# Mutational analysis of a minibinder against Cmr5

The target was the bacterial CRISPR type III-B/RAMP module-associated protein Cmr5.

Target sequence: MKNIDLACAECGNKLAEIEGLEASLVNETLAVLLEQGLYSMFLFLESRGSIRKDPAKKMGQNIFSFLKDQISDIGTEDNALNSIRKNFQNDPAKLFWGKDITEKALVYARYHIRAKVKDKKNELESP

Starting binder sequence: NVLTLPELFAKVNAEADSGKYDADVLERLYREIQEAFRKTPATPFEQAQYAFLLEIVRAPLLVQ

Structure prediction before any mutation:
Amino acid sequence: MKNIDLACAECGNKLAEIEGLEASLVNETLAVLLEQGLYSMFLFLESRGSIRKDPAKKMGQNIFSFLKDQISDIGTEDNALNSIRKNFQNDPAKLFWGKDITEKALVYARYHIRAKVKDKKNELESP
Amino acid sequence: NVLTLPELFAKVNAEADSGKYDADVLERLYREIQEAFRKTPATPFEQAQYAFLLEIVRAPLLVQ
Repeated sequence: MKNIDLACAECGNKLAEIEGLEASLVNETLAVLLEQGLYSMFLFLESRGSIRKDPAKKMGQNIFSFLKDQISDIGTEDNALNSIRKNFQNDPAKLFWGKDITEKALVYARYHIRAKVKDKKNELESP
Repeated sequence: NVLTLPELFAKVNAEADSGKYDADVLERLYREIQEAFRKTPATPFEQAQYAFLLEIVRAPLLVQ
């Protein structure tokens, strides 16, 4: 069985590979998660428009896939909002756990994005 | 007469399944959940369920 910290780190790396995903969106997503909750976070991601629409959609898809891998009995819904609403109402502990591991994955994603920006800057500057 | 947690979840799920997200309906549901929570002794488990119901109803009203 895979270590949960490793799984969060792997999810974070996959999120950081999303084309067009910037640290600002990750920070905003993390803020919504922490202040408003897991359900609110997924709704926030689905409500993004303009240039953020594709990165936000892919974030939501990757995070939901990650949660399906880590949480038993998340249900069979393909929609994160429906799945969380219908399957977590009788198991608040899973809701808190899902929030916790999602937070960790987002923190890892932020670190990976920052590392990519630093590597690109170093290549251009050639100190 | 306040609604029980199963009745509240049923109402919230029916509204969410409709996809309408009518602000007036959501605000009424929010008040019903708050009243039930205020008037009903609740275990920590049930307190978390009330909080989740409030999040589900509030999120569409707040998220842009």

All structures and binding effects reported here were computed, and none were measured.

## 1. F45L, A48V, Q49N and E55P

In binder helix 3, Phe45 and Ala48 touched target Pro92, Ala48 also met Phe96, and Gln49 hydrogen-bonded to the Gln89 backbone. Binder Glu55 hydrogen-bonded to the target backbone at Leu38, Tyr39 and Ser40. Predicted binding deteriorated sharply versus the parent, here the starting design. No reliable pose emerged. Proline cannot make the glutamate's bonds and may have distorted the helix, although its effect was not isolated.

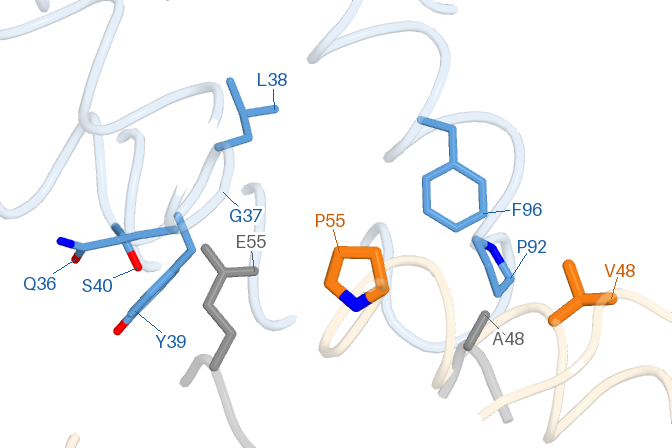
E55P and A48V overlaid on the parent's pose near target Leu38 to Ser40, Pro92 and Phe96, with old side chains gray, new ones orange and target residues blue. In every panel, a dashed line is a polar contact in that particular model; a bond that most other predictions lack is treated as absent in the text.

## 2. F9M, N13L, D17Y and F45A

In binder helix 1, Phe9 lay against target Gln89, Asn13 hydrogen-bonded to Arg85, and Asp17 formed salt bridges with Arg85 and Lys86. Binder Phe45 touched target Pro92. The effect on predicted affinity was detrimental. The binder's placement was uncertain, but removing polar partners from a positively charged patch was a plausible cause.

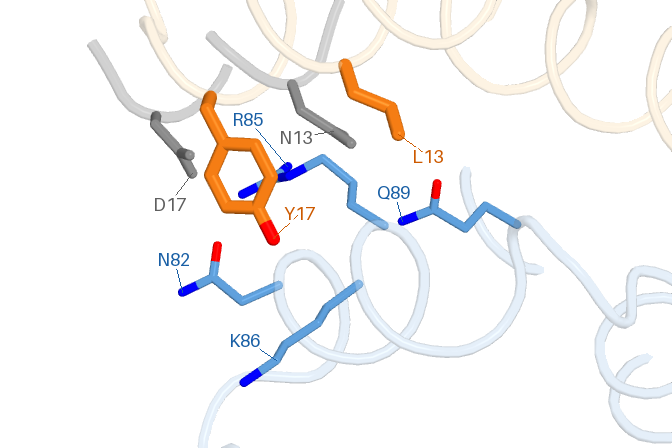
D17Y and N13L beside target Asn82, Arg85, Lys86 and Gln89.

## 3. F52L and A59G

On binder helix 3, Phe52 nestled among target Ile84, Arg85, Phe88, Gln89 and Leu95, while Ala59 rested on target Tyr39 and Ser40. With these mutations, modelled binding got much worse, and the complex was poorly defined. Leucine may have underfilled the pocket, and glycine may have loosened the helix.

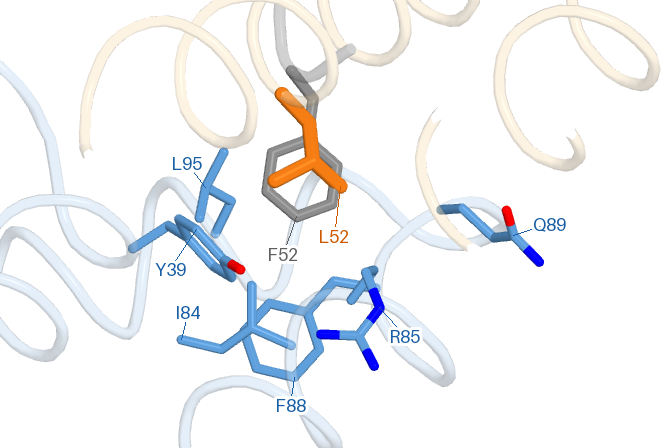
F52L among target Ile84, Arg85, Phe88, Gln89 and Leu95.

## 4. T43S and F45K

Binder loop residue Thr43 had no consistent target contact, and nearby Phe45 touched target Pro92. Predicted binding improved over the parent, and this design became the new parent. Lys45 kept the Pro92 contact and added a hydrogen bond to the target Asn90 backbone, while Ser43 stayed off the interface. Lysine's ability to pack with its stem and bond with its tip probably helped, although serine could have contributed.

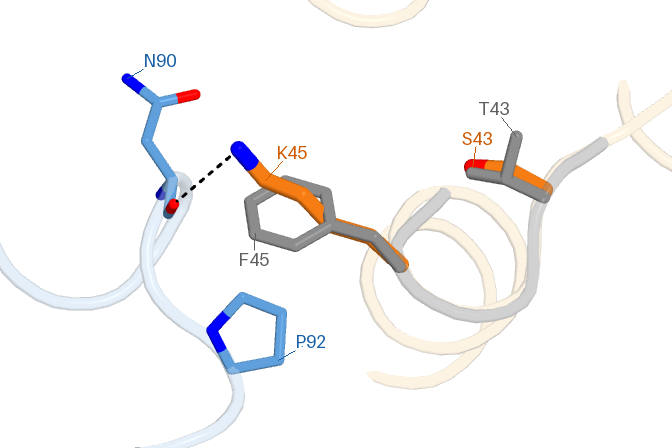
F45K and T43S with target Asn90 and Pro92.

## 5. K45E, A48P, F52Y and E55K

Binder Lys45 and Ala48 sat against target Pro92, Phe52 occupied the pocket beside target Phe88, and Glu55 bonded to the target backbone from Leu38 to Ser40. The expected effect on affinity was strongly detrimental. No dependable bound structure was obtained. Two charge reversals and a proline within helix 3 offered several possible causes.

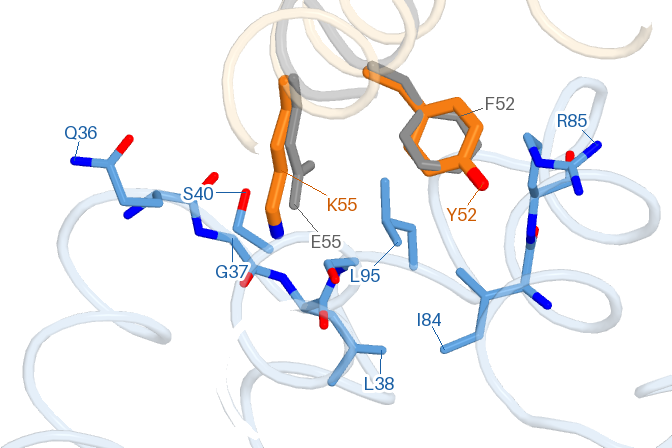
E55K and F52Y overlaid on the parent's pose near target Gln36 to Ser40, Ile84, Arg85 and Leu95.

## 6. A23P and P41K

Neither Ala23 in binder helix 2 nor Pro41 in a binder loop engaged the target. With this pair, computed binding stayed about where it was, and the parent was retained. The new residues also lay off the interface, which probably explained the tolerance.

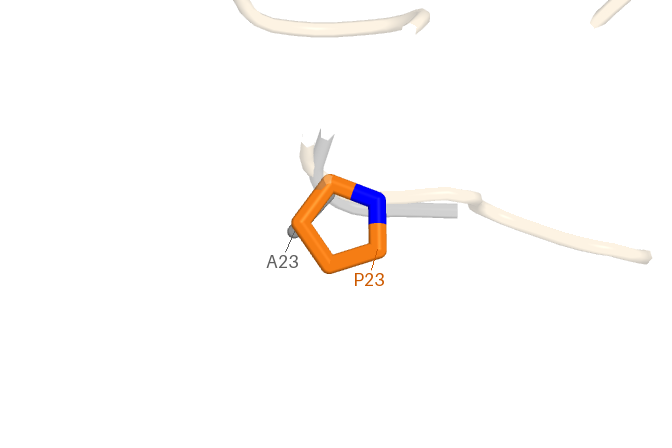
A23P, with no target residue near enough to be drawn.

## 7. F9R, Q49H, L62A and V63Y

Binder Phe9 touched target Gln89, and Gln49 bonded to that residue's backbone and to target Asn90. Late in helix 3, Leu62 met target Gln36, and Val63 met target Leu43 and Phe44. Predicted binding deteriorated greatly versus the parent.

Arg9 and His49 still contacted Gln89, Tyr63 additionally reached target Val32 and Gln36, and binder Arg58 gained a hydrogen bond to Gln36. However, Ala62 disengaged, binder Ala48 left target Phe96, and the bonds to the Gln89 backbone and Asn90 from position 49 disappeared. The added contacts apparently did not compensate.

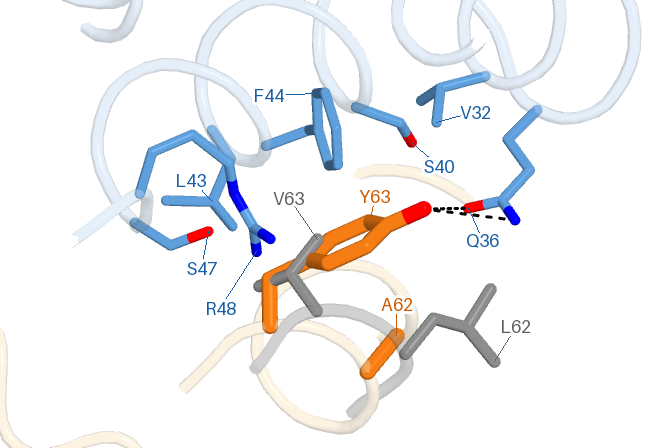
V63Y and L62A near target Val32, Gln36, Leu43 and Phe44.

## 8. F52Y and L62M

Binder Phe52 filled the pocket lined by target Ile84, Phe88 and Leu95, and Leu62 leaned on target Gln36. The effect on modelled affinity was severely detrimental, and the docking was uncertain. A hydroxyl group may have suited this largely nonpolar pocket poorly, though methionine could have shared responsibility.

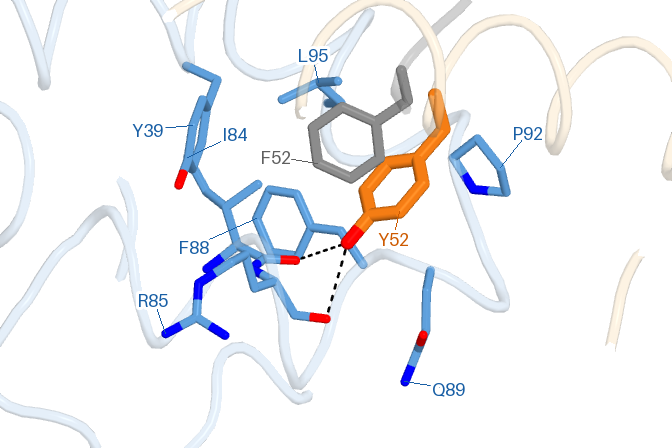
F52Y surrounded by target Tyr39, Ile84, Arg85, Phe88 and Leu95.

## 9. F9N and F52M

Both binder phenylalanines contacted target Gln89, with Phe52 extending into the adjacent pocket. When both were replaced, predicted binding got far worse. No trustworthy contacts could be assigned, but flexible methionine and small, polar asparagine probably failed to reproduce the packing of the rings.

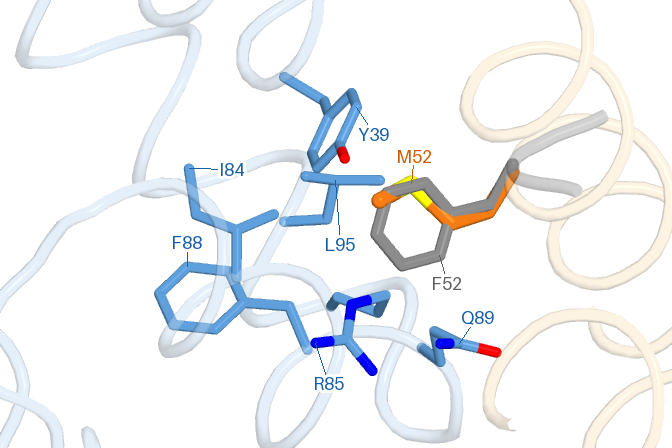
F52M with target Ile84, Arg85, Phe88, Gln89 and Leu95.

## 10. F9L, A16F, F52L and E55M

Binder Phe9 and Ala16 rested on target Gln89 and Arg85, respectively, while Phe52 held the pocket and Glu55 bonded to the target backbone. Computed binding deteriorated steeply versus the parent, without a well-defined pose. Methionine could not replace the carboxylate's hydrogen bonds, and phenylalanine at position 16 may have crowded Arg85.

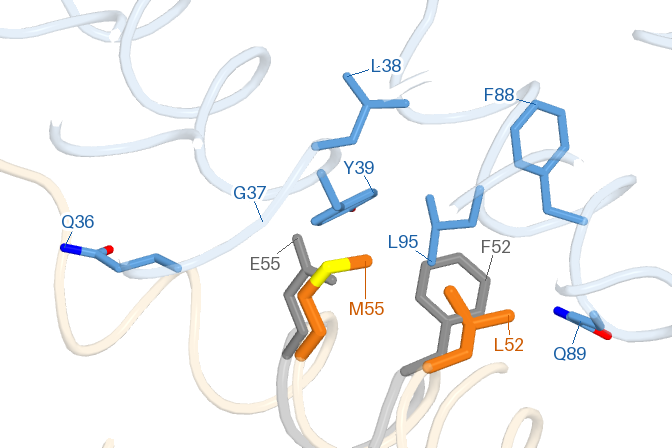
E55M and F52L near target Gln36 to Tyr39, Phe88, Gln89 and Leu95.

## 11. A16L, K45L, V63A and Q64S

Binder Ala16 touched target Arg85, Lys45 engaged Asn90 and Pro92, Val63 covered Leu43 and Phe44, and the terminal Gln64 grazed Ser47. The predicted effect on affinity was highly detrimental. Leu16 still met Arg85, and Leu45 kept Pro92 but lacked the Asn90 bond. Ala63 only brushed Leu43, and Ser64 made no lasting contact. The missing bond and thinner hydrophobic packing were likely contributors.

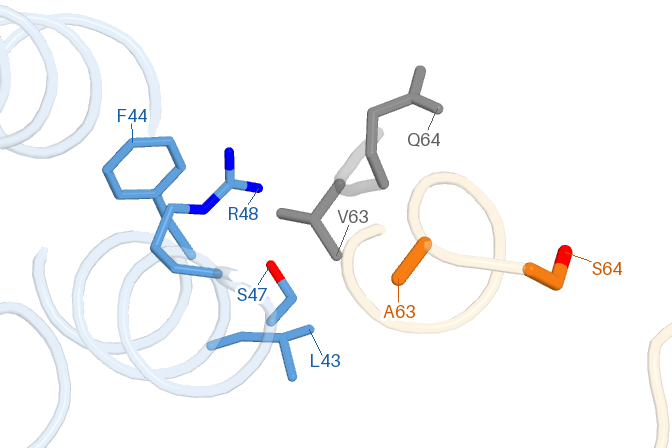
V63A and Q64S beside target Leu43, Phe44, Ser47 and Arg48.

## 12. A16G and F52Y

Binder Ala16 and the pocket residue Phe52 both pressed against target Arg85. With these mutations, modelled binding got much worse. Tyr52 hydrogen-bonded to the target backbone at Ile84 and Arg85 but no longer packed against Arg85 or Leu95, and Gly16 scarcely reached Arg85.

Elsewhere, binder Asn13 lost its bonds to target Arg85 and Gln89, Lys45 shifted its packing from target Pro92 to Asn90, and Val63 gained contact with target Ser40. Accommodating the hydroxyl may have displaced the binder, or glycine may have weakened helix 1.

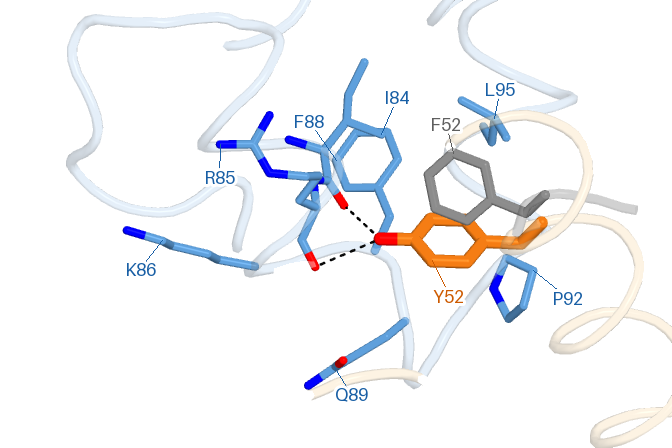
F52Y near target Ile84, Arg85, Phe88, Gln89 and Leu95.

## 13. E55Y and I56E

Binder Glu55 lay along target Gln36 to Ser40, and its neighbor Ile56 touched target Tyr39 and Arg85. Predicted binding deteriorated markedly versus the parent. The bound arrangement was unresolved. A carboxylate one position along the helix points in a different direction, so it probably could not restore the lost bonds, and it also replaced a hydrophobic side chain.

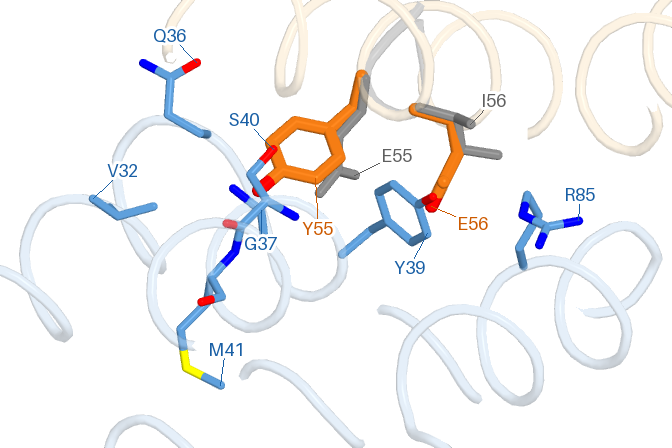
E55Y and I56E overlaid on the parent's pose near target Gln36, Tyr39, Ser40 and Arg85.

## 14. F9W, A16F, E55M and L62F

Binder Phe9, Ala16 and Leu62 touched target Gln89, Arg85 and Gln36, respectively, and Glu55 supplied its bonds to the target backbone. The computed effect on affinity was strongly detrimental, and no convincing pose was found. Added bulk, loss of the carboxylate, or both could have been responsible.

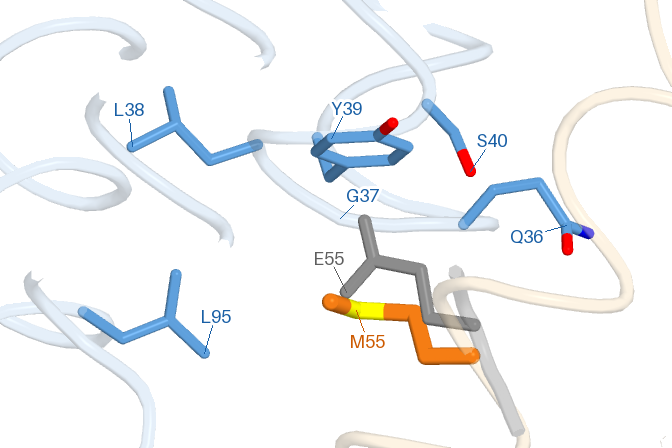
E55M beside target Gln36 to Ser40 and Leu95.

## 15. F9T, D17A, Y21I and E55W

Binder Phe9 met target Gln89, Asp17 paired with Arg85 and Lys86, and Glu55 bonded to Leu38 through Ser40. Binder loop residue Tyr21 lay off the interface. In this design, predicted binding got far worse. The geometry remained uncertain, but removing both acids presumably cost polar anchors on two binder helices.

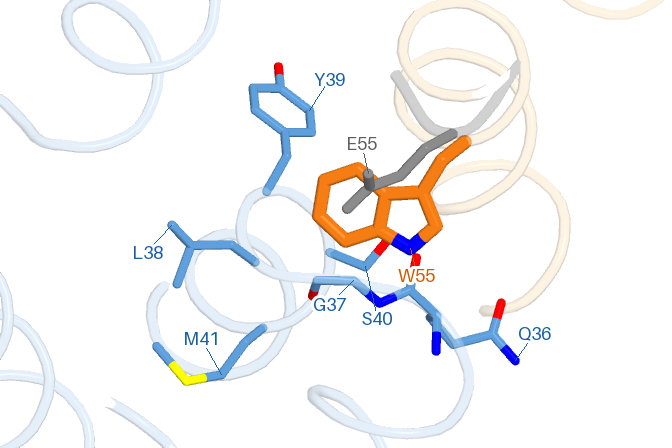
E55W overlaid on the parent's pose beside target Gln36 to Met41.

## 16. E55I and A59H

Binder Glu55 and Ala59, one helical turn apart, both contacted target Tyr39 and Ser40. Modelled binding deteriorated severely versus the parent, and the binder could not be placed reliably. Isoleucine's lack of a hydrogen-bonding side chain probably mattered, and histidine may have been too large for the alanine site.

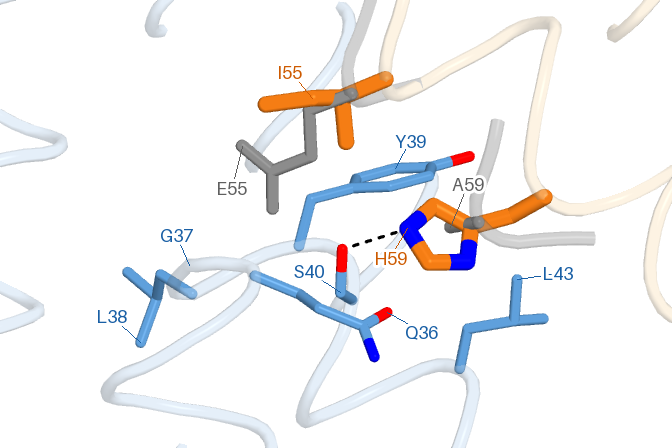
E55I and A59H near target Gln36 to Ser40 and Leu43.

## 17. N1S, Y30D, F37M and K39E

Asn1 at the binder's amino terminus and Tyr30, Phe37 and Lys39 in helix 2 had no persistent target contacts. The effect on predicted affinity was beneficial, and all four mutations were kept. The replacements also stayed off the interface, so contacts did not explain the gain. A more negative binder may have complemented the target's basic residues, but this was untested.

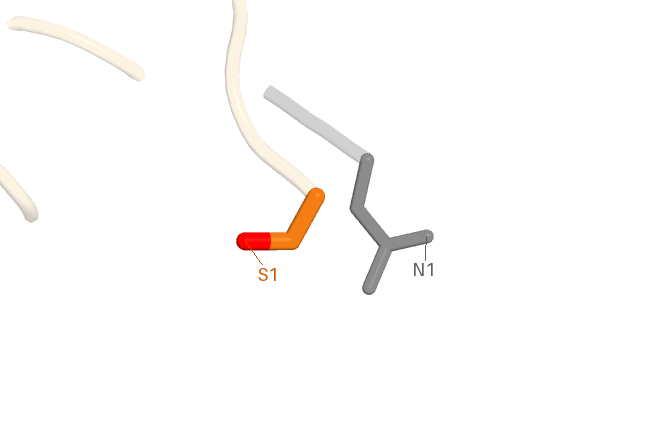
N1S, with no target residue close enough to appear.

## Resulting design and interface preferences

Design 17 was the best overall, with far better predicted binding than the starting design. It carried N1S, Y30D, F37M, K39E, T43S and F45K.

Final binder sequence: SVLTLPELFAKVNAEADSGKYDADVLERLDREIQEAMRETPASPKEQAQYAFLLEIVRAPLLVQ

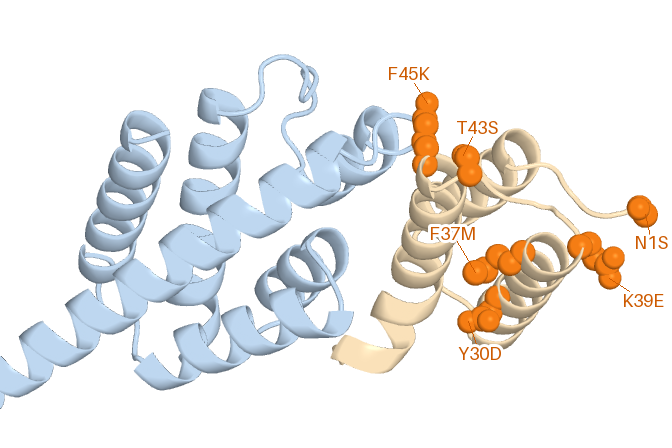
The whole final complex, with the target pale blue, the binder pale orange and side chains differing from the start as orange spheres.

Because mutations were always combined, preferences at individual positions remained inferences. The predictions most consistently favored two residues of binder helix 3: phenylalanine at 52, filling the pocket of target Ile84, Phe88 and Leu95, and glutamate at 55, hydrogen-bonding to the target backbone from Leu38 to Ser40. Every design that replaced either was predicted to bind far worse.

Around these anchors, the models favored binder Lys45 and Gln49 as partners for the target backbone at Asn90 and Gln89, and binder Asn13 and Asp17 facing the basic patch of target Arg85 and Lys86. Alanine suited the close approaches at binder positions 16, 48 and 59, while nonpolar Phe9, Ile56, Pro60, Leu62 and Val63 completed the packing.

Designs that altered only positions off the interface held or improved their predicted binding. The predictions disfavored designs that introduced proline or glycine into the contacting helices, enlarged the interface alanines, removed the interface acids, or put tyrosine, leucine or methionine in place of Phe52.